Student: The target is the Cyanophage baseplate Pam3 plug gp18 domain-containing protein from Formicincola oecophyllae.

Target sequence: MITIYFEPSQYTAPPFQFSCALAEDNMTVSITWNAAAGRWYFRLQDGSFETLLYRPLIASPVDYDFNLVAGLSASSIVFREATQMFEITP

Starting minibinder: SNPYADYVEYMLNDPTPTKEKIKFLKKIGKKFVKILTKLFKESGGSKKFVRKLKRLLKKIRKNPEVPEIVKQAVEKLINQ

Here is the predicted structure of the unmutated complex.
Amino acid sequence: MITIYFEPSQYTAPPFQFSCALAEDNMTVSITWNAAAGRWYFRLQDGSFETLLYRPLIASPVDYDFNLVAGLSASSIVFREATQMFEITP
Amino acid sequence: SNPYADYVEYMLNDPTPTKEKIKFLKKIGKKFVKILTKLFKESGGSKKFVRKLKRLLKKIRKNPEVPEIVKQAVEKLINQ
């Protein structure tokens, strides 16, 4: 399991971005503030930077995994609000 | 602030795979009923919200893995 820290703050202006190797491809994750919706959004791009999904960043409670890439990847990406970390299982 | 409430709203608005929706509804059971009722009240029972409930019901109605209390709650709110 790979962990990546993200503190959701409106004062951190540029998009937060990282790469990760999932089962299907090397992917790029971007976390951006969507002003119209008033919340953070999760974007997944493949190795050609084609957007595979763009969804609200849904945090997972400690006792259940809301897999952000469910139905798209055999890997998992979960964001824990309590630790402010992405948990990536390739 | 409540990640379960966040996910309930997300799954009503997003084409999250039906398999994932059913897994979630099994996990939270009656907690879903409380959350859904609160969201319905906040929407004022809007036509848009009712359409989302009807779409969800179509996906879960015949699935035995979805608790009956969940199905009944969705049906009850649709018929108000």

Tutor: Every structure, gain and loss we discuss is a computational estimate rather than a measurement.

Student: What do the binder mutations Asn2Asp and Lys23Glu do? Asn2, in a loop, has no steady target contact, and Lys23, in helix 2, only grazes target Tyr64.

Tutor: By the model, this design is more likely to bind, and it becomes the template. Neither residue gains a contact, but binder Pro3 now reaches target Ser60, and binder Ile28 reaches target Tyr64. The binder may sit a little differently, though neither mutation can be credited alone.

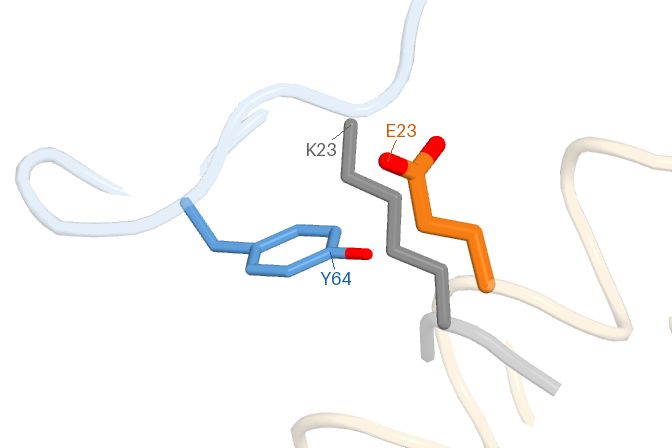
Lys23Glu beside target Tyr64, with the old side chain gray, the new one orange and target residues blue. Dashes in these pictures mark polar contacts in a single prediction; the text goes by what most predictions agree on, which may be fewer bonds.

Student: How about Tyr4Ile with Tyr7Ala, in helix 1? Tyr4 lies against target Pro61, Asp63, Tyr64 and Phe66 and hydrogen-bonds to Asp63, while Tyr7 rests on target Ile58 and Phe66.

Tutor: Binding becomes much less likely, and the model finds no reliable placement. Removing both rings probably strips away much of the buried surface.

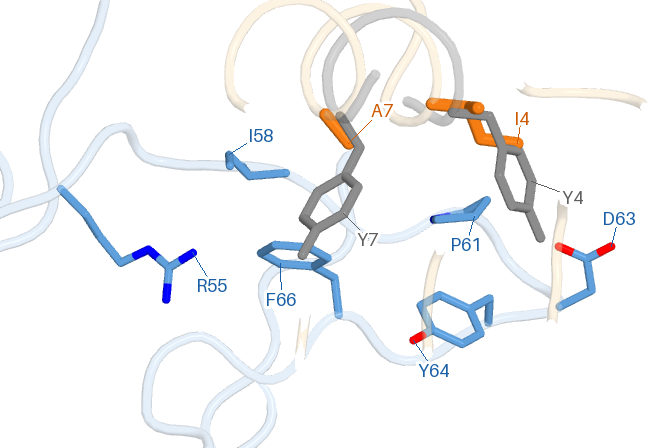
Tyr4Ile and Tyr7Ala with target Ile58, Pro61, Asp63, Tyr64 and Phe66.

Student: Asp6, in helix 1, forms a salt bridge with target Arg39. What about Asp6Phe?

Tutor: The model rates it far less likely to bind and cannot place it confidently. A neutral ring cannot supply the negative charge that pairs with the arginine, which may be why.

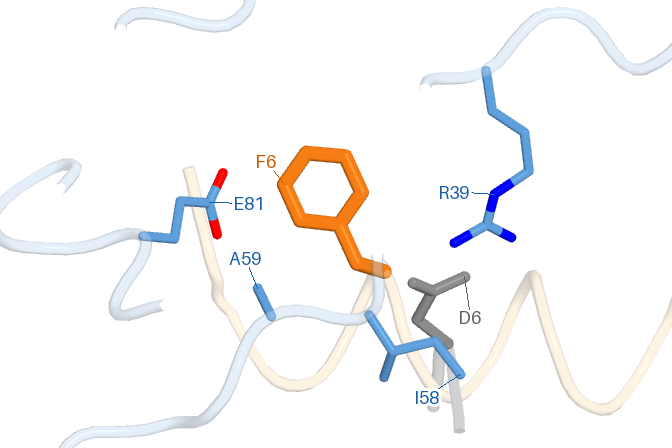
Asp6Phe near target Arg39, Ile58, Ala59 and Glu81.

Student: And Pro3Ile with Tyr4Glu? Pro3, in helix 1, touches target Ala59, Ser60, Pro61 and Glu81, beside Tyr4's contacts with Pro61, Asp63, Tyr64 and Phe66.

Tutor: Predicted binding is much less likely, with no dependable pose. Glutamate would trade a ring for a negative charge near target Asp63, though the loss of proline may also matter.

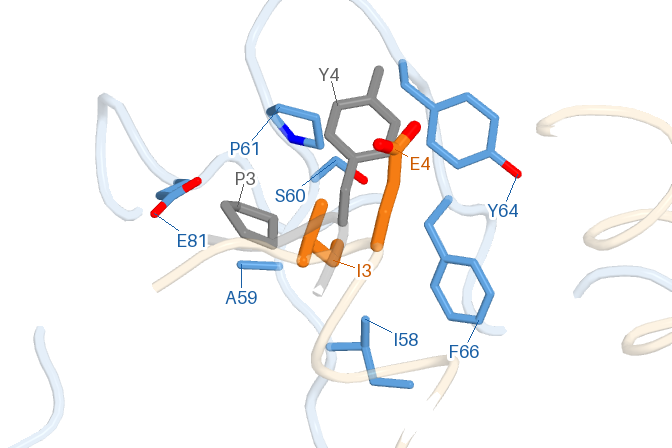
Pro3Ile and Tyr4Glu with target Ser60, Pro61, Tyr64, Phe66 and Glu81.

Student: Suppose Tyr4Arg alters that same site, along with Tyr10Gln, where the helix 1 tyrosine leans on target Pro56 and Ile58?

Tutor: This pair is far less likely to bind, by the model, and its position is uncertain. Arginine could in principle pair with target Asp63, but that probably cannot make up for two lost rings.

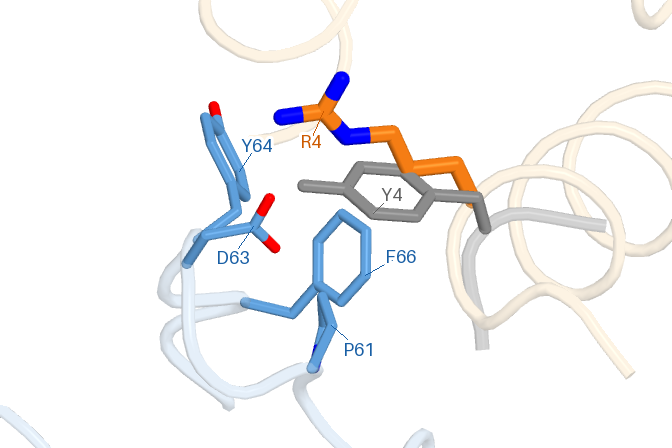
Tyr4Arg laid onto the template's pose, with target Pro61, Asp63, Tyr64 and Phe66.

Student: What about Tyr7Phe, at the ring that contacts target Ile58 and Phe66?

Tutor: The model makes binding much less likely and offers no trustworthy pose. Only the hydroxyl is removed, and it has no predicted hydrogen bond to the target, so the contacts don't explain this.

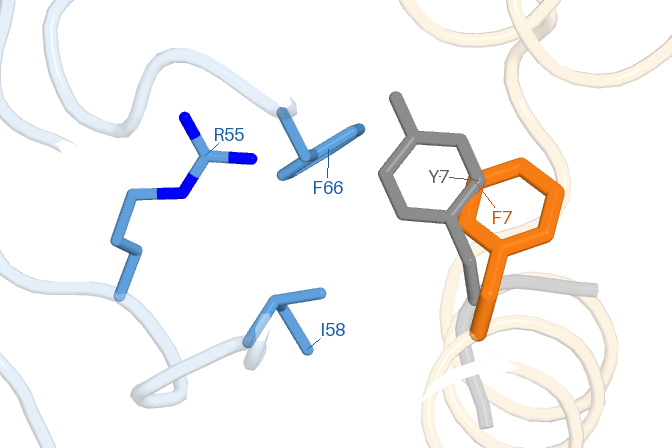
Tyr7Phe with target Arg55, Ile58 and Phe66.

Student: What if Asp6Glu and Tyr7Arg come together, changing the partner of target Arg39 and the ring on target Ile58 and Phe66?

Tutor: That design is far less likely to bind, and the model settles on no clear arrangement. Glutamate keeps the charge with a longer reach, while arginine puts a charge on a hydrophobic patch. Either could be responsible.

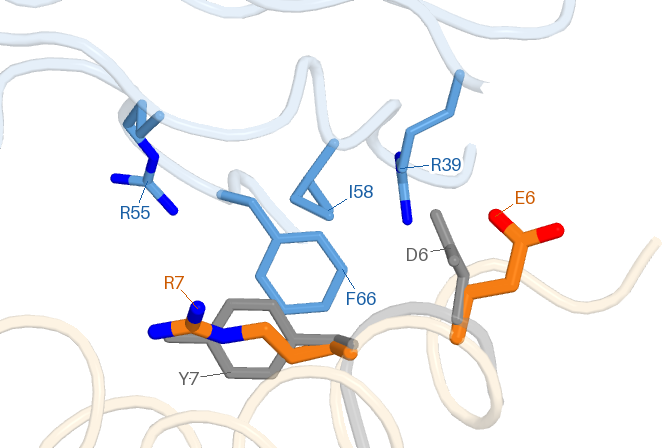
Asp6Glu and Tyr7Arg laid onto the template's pose, with target Arg39, Arg55, Ile58 and Phe66.

Student: How does Asp6Tyr fare opposite target Arg39?

Tutor: It is much less likely to bind, by the model, again without a reliable placement. A hydroxyl can hydrogen-bond but cannot form a salt bridge, so the site seems to favor a small acid.

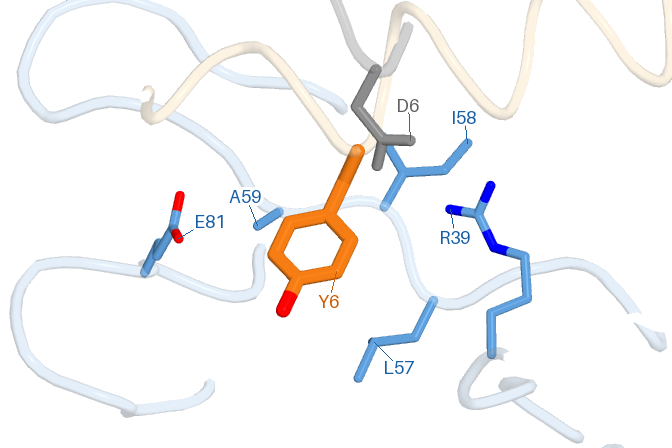
Asp6Tyr near target Arg39, Leu57, Ile58, Ala59 and Glu81.

Student: What does Pro3Val do where proline meets target Ala59, Ser60, Pro61 and Glu81?

Tutor: The model finds it less likely to bind. Valine keeps all those contacts except Ser60, and binder Ile28 slips off target Tyr64. Proline's rigid ring may help shape the start of helix 1 against this loop.

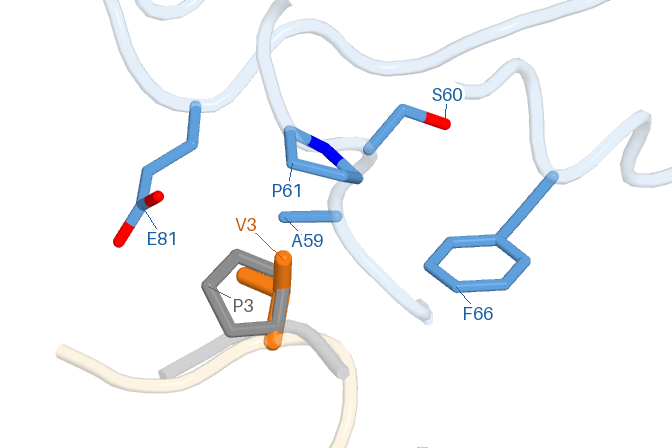
Pro3Val with target Ala59, Ser60, Pro61, Phe66 and Glu81.

Student: And Ser1Met with Lys27Leu? Ser1, at the chain's tip, brushes target Glu81, and Lys27, in helix 2, lies along target Tyr64.

Tutor: Binding is predicted to be far less likely, and no convincing pose emerges. Both mutations put hydrophobic groups at what may be a solvent-exposed rim, but their effects can't be separated.

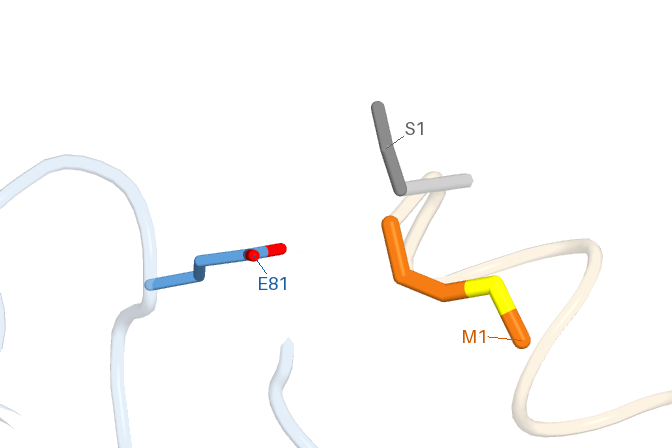
Ser1Met beside target Glu81.

Student: Ile35, in helix 2, has no steady target contact. What happens with Ile35Val?

Tutor: The design is more likely to bind, by the model, and is the new template. Valine makes no steady contact either, so any explanation is indirect, perhaps a change in the binder's own packing.

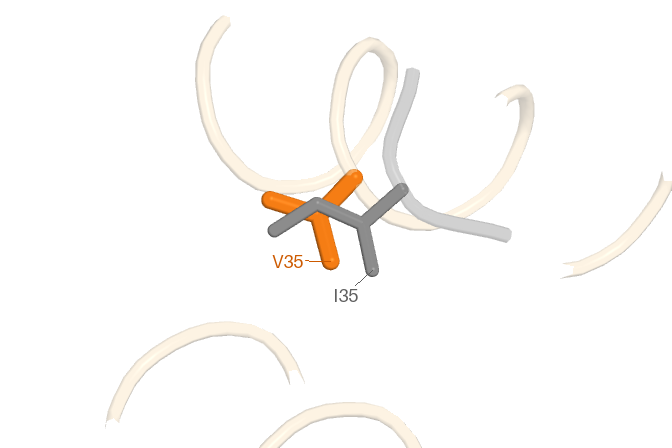
Ile35Val, with no target residue close enough to draw.

Student: Gly29, in the same helix, also lacks a steady contact. What about Gly29Ile?

Tutor: The model judges binding much less likely and cannot position the binder with confidence. Target contacts don't account for this, but a branched side chain may crowd the binder's fold where glycine needed no room.

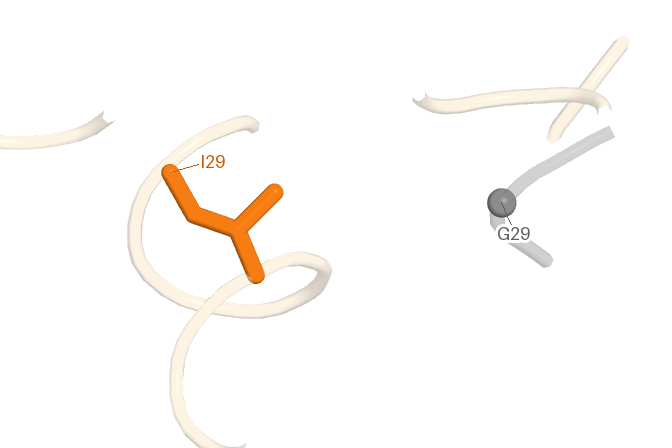
Gly29Ile laid onto the template's pose, with no target residue close enough to draw.

Student: How about Phe24Ala with Lys27Val? In helix 2, Phe24 presses on target Tyr64 and Phe66, and Lys27 on Tyr64.

Tutor: By the model, it is far less likely to bind. Both new residues touch target Tyr64, but Ala24 misses Phe66. Binder Ile28 now reaches Phe66, and binder Tyr10 hydrogen-bonds to target Arg55. Meanwhile, binder Ser1, Tyr4 and Tyr7 lose a hydrogen bond to target Glu81, packing on Asp63 and packing on Ile58, respectively. The smaller side chains probably let the interface shift.

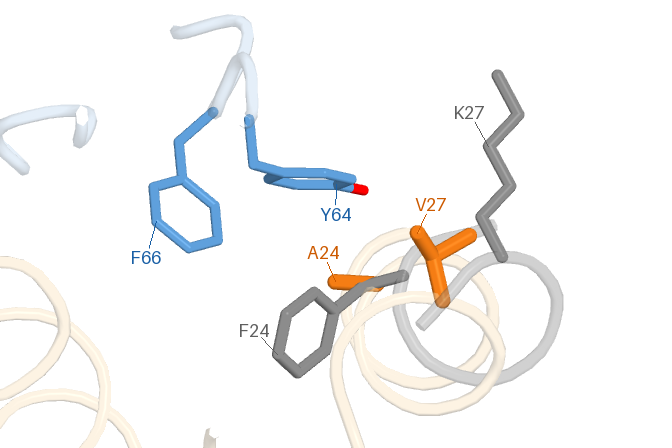
Phe24Ala and Lys27Val with target Tyr64 and Phe66.

Student: In this template, Pro3 touches target Ser60 and Pro61. What does Pro3Tyr do?

Tutor: It leaves the design much less likely to bind, by the model. Tyrosine adds target Ala59 and Glu81, hydrogen-bonding to the latter, but binder Tyr4 stops packing against target Asp63. The new contacts may cost the fit that proline provides.

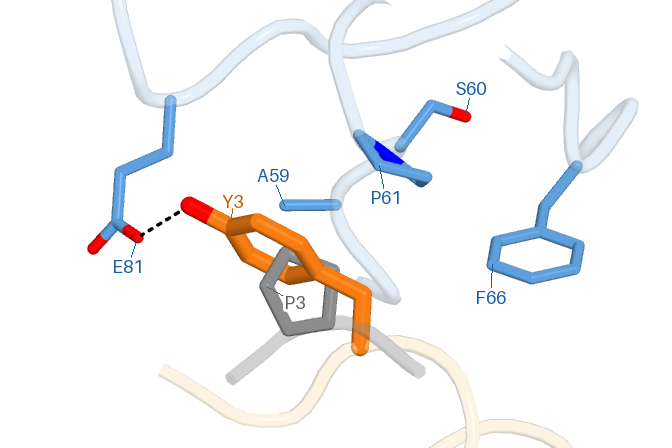
Pro3Tyr with target Ala59, Ser60, Pro61, Phe66 and Glu81.

Student: And Tyr10Glu, where the ring now rests on target Ile58?

Tutor: Predicted binding is less likely. Glutamate still touches Ile58 and forms a salt bridge with target Arg55, but binder Lys27 loses target Tyr64. An exposed charge pair may be worth less here than a ring's coverage.

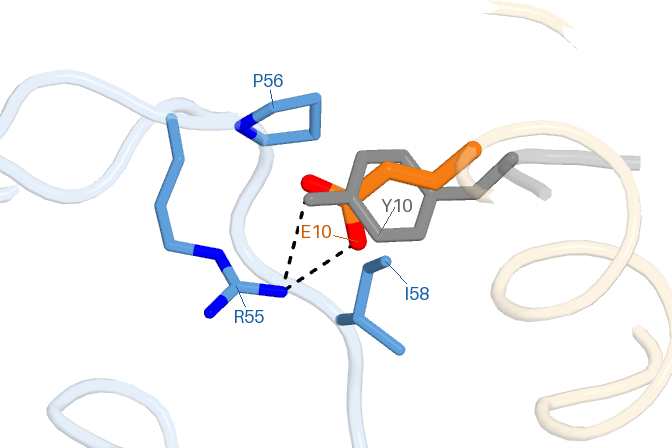
Tyr10Glu with target Arg55, Pro56 and Ile58.

Student: Ile28, in helix 2, sits against target Tyr64. What about Ile28Lys?

Tutor: The model finds this design more likely to bind, so it takes over as the template. Lysine keeps the Tyr64 contact and adds a salt bridge to target Asp63. It probably suits this spot because its carbon chain can pack while its charged tip reaches the acid.

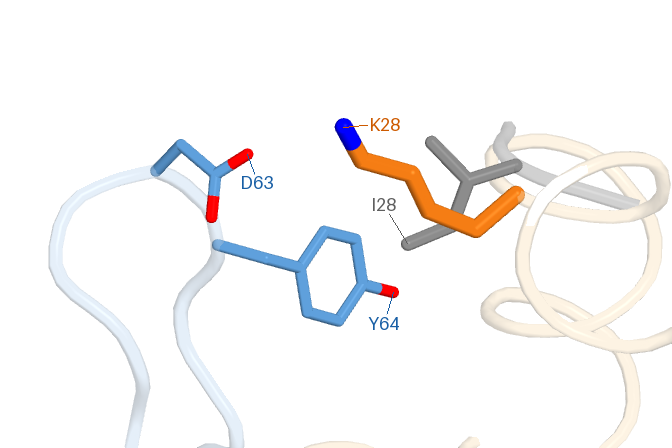
Ile28Lys with target Asp63 and Tyr64.

Student: What does Tyr7Arg do alone, at the contact with target Ile58 and Phe66?

Tutor: Binding is far less likely, by the model. Arginine keeps only Phe66. Binder Ser1 also loses its hydrogen bond to target Glu81, binder Tyr4 its packing on target Tyr64, and binder Glu20 its salt bridge to target Arg55. Since phenylalanine also fares poorly, the site seems to favor tyrosine specifically.

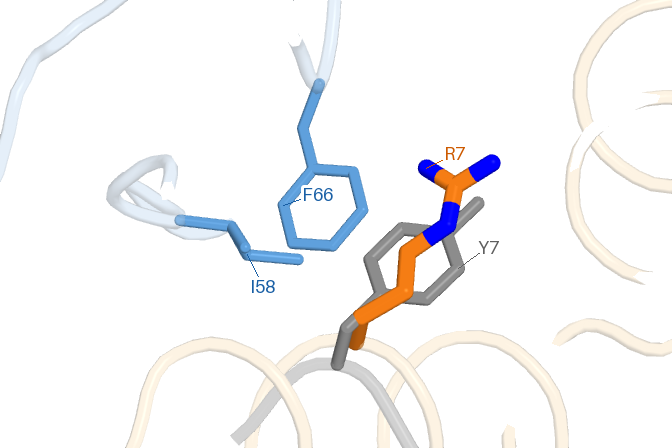
Tyr7Arg with target Ile58 and Phe66.

Student: And Pro3Tyr on the current template, where proline touches target Ser60, Pro61 and Glu81?

Tutor: The model rates it less likely to bind, by a smaller margin than before. Tyrosine adds target Ala59 and a hydrogen bond to Glu81, with nothing lost elsewhere. The contacts don't explain the drop, though proline's rigidity might.

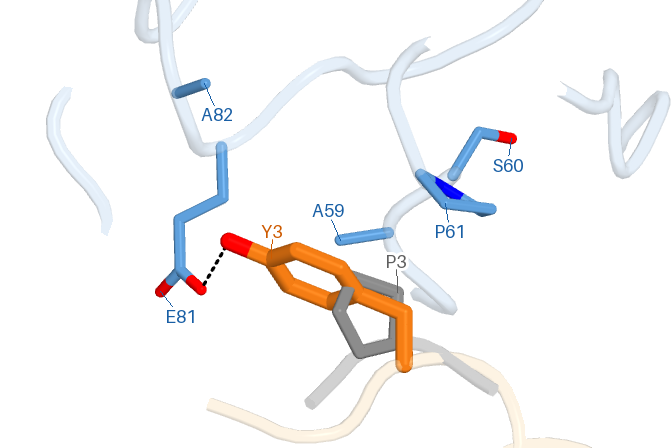
Pro3Tyr with target Ala59, Ser60, Pro61, Glu81 and Ala82.

Student: What about Pro3Lys at that site, together with Phe24Met at the ring on target Tyr64 and Phe66?

Tutor: This design is much less likely to bind, and the model gives no firm pose. Two rings become flexible chains, plausibly loosening the hold of both helices.

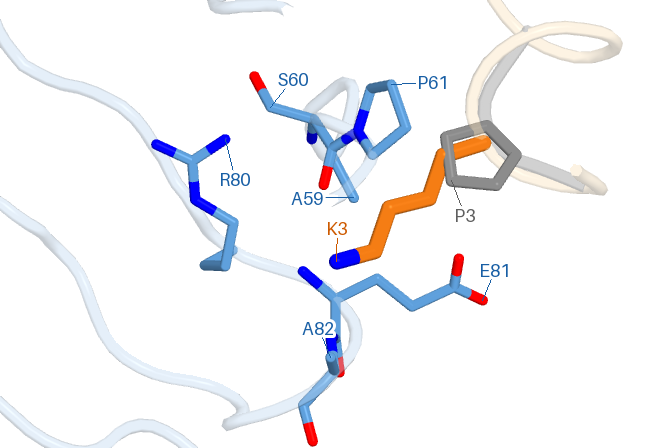
Pro3Lys laid onto the template's pose, with target Ala59, Ser60, Pro61 and Glu81.

Student: Which design comes out best overall?

Tutor: The one carrying Asn2Asp, Lys23Glu, Ile28Lys and Ile35Val. By the model, it is far more likely to bind than the starting design, and its interface is predicted with confidence.

Final sequence: SDPYADYVEYMLNDPTPTKEKIEFLKKKGKKFVKVLTKLFKESGGSKKFVRKLKRLLKKIRKNPEVPEIVKQAVEKLINQ

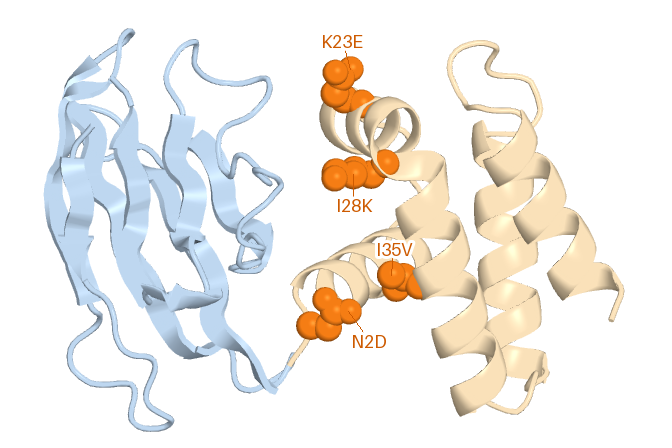
The final complex, with the target pale blue, the binder pale orange and the side chains that differ from the start as orange spheres.

Student: So what does this target want from a binder?

Tutor: The predictions favor rings against its loop from Ile58 to Phe66. Binder Pro3 fits target Ser60 and Pro61, binder Tyr7 and Tyr10 cover target Ile58, and binder Tyr4 and Phe24 meet target Tyr64 and Phe66. Binder Lys27 also lines Tyr64. Tyr4, Phe24 and Lys27 change only in paired mutations, so their individual importance is less certain.

Around these, the predictions favor matched polar partners: binder Asp6 with target Arg39, binder Glu20 with target Arg55, binder Tyr4 and Lys28 with target Asp63, and binder Ser1 with target Glu81. They argue against replacing Pro3 or Tyr7, putting a ring at binder position 6, adding bulk at Gly29, or giving up an interface ring to gain a salt bridge.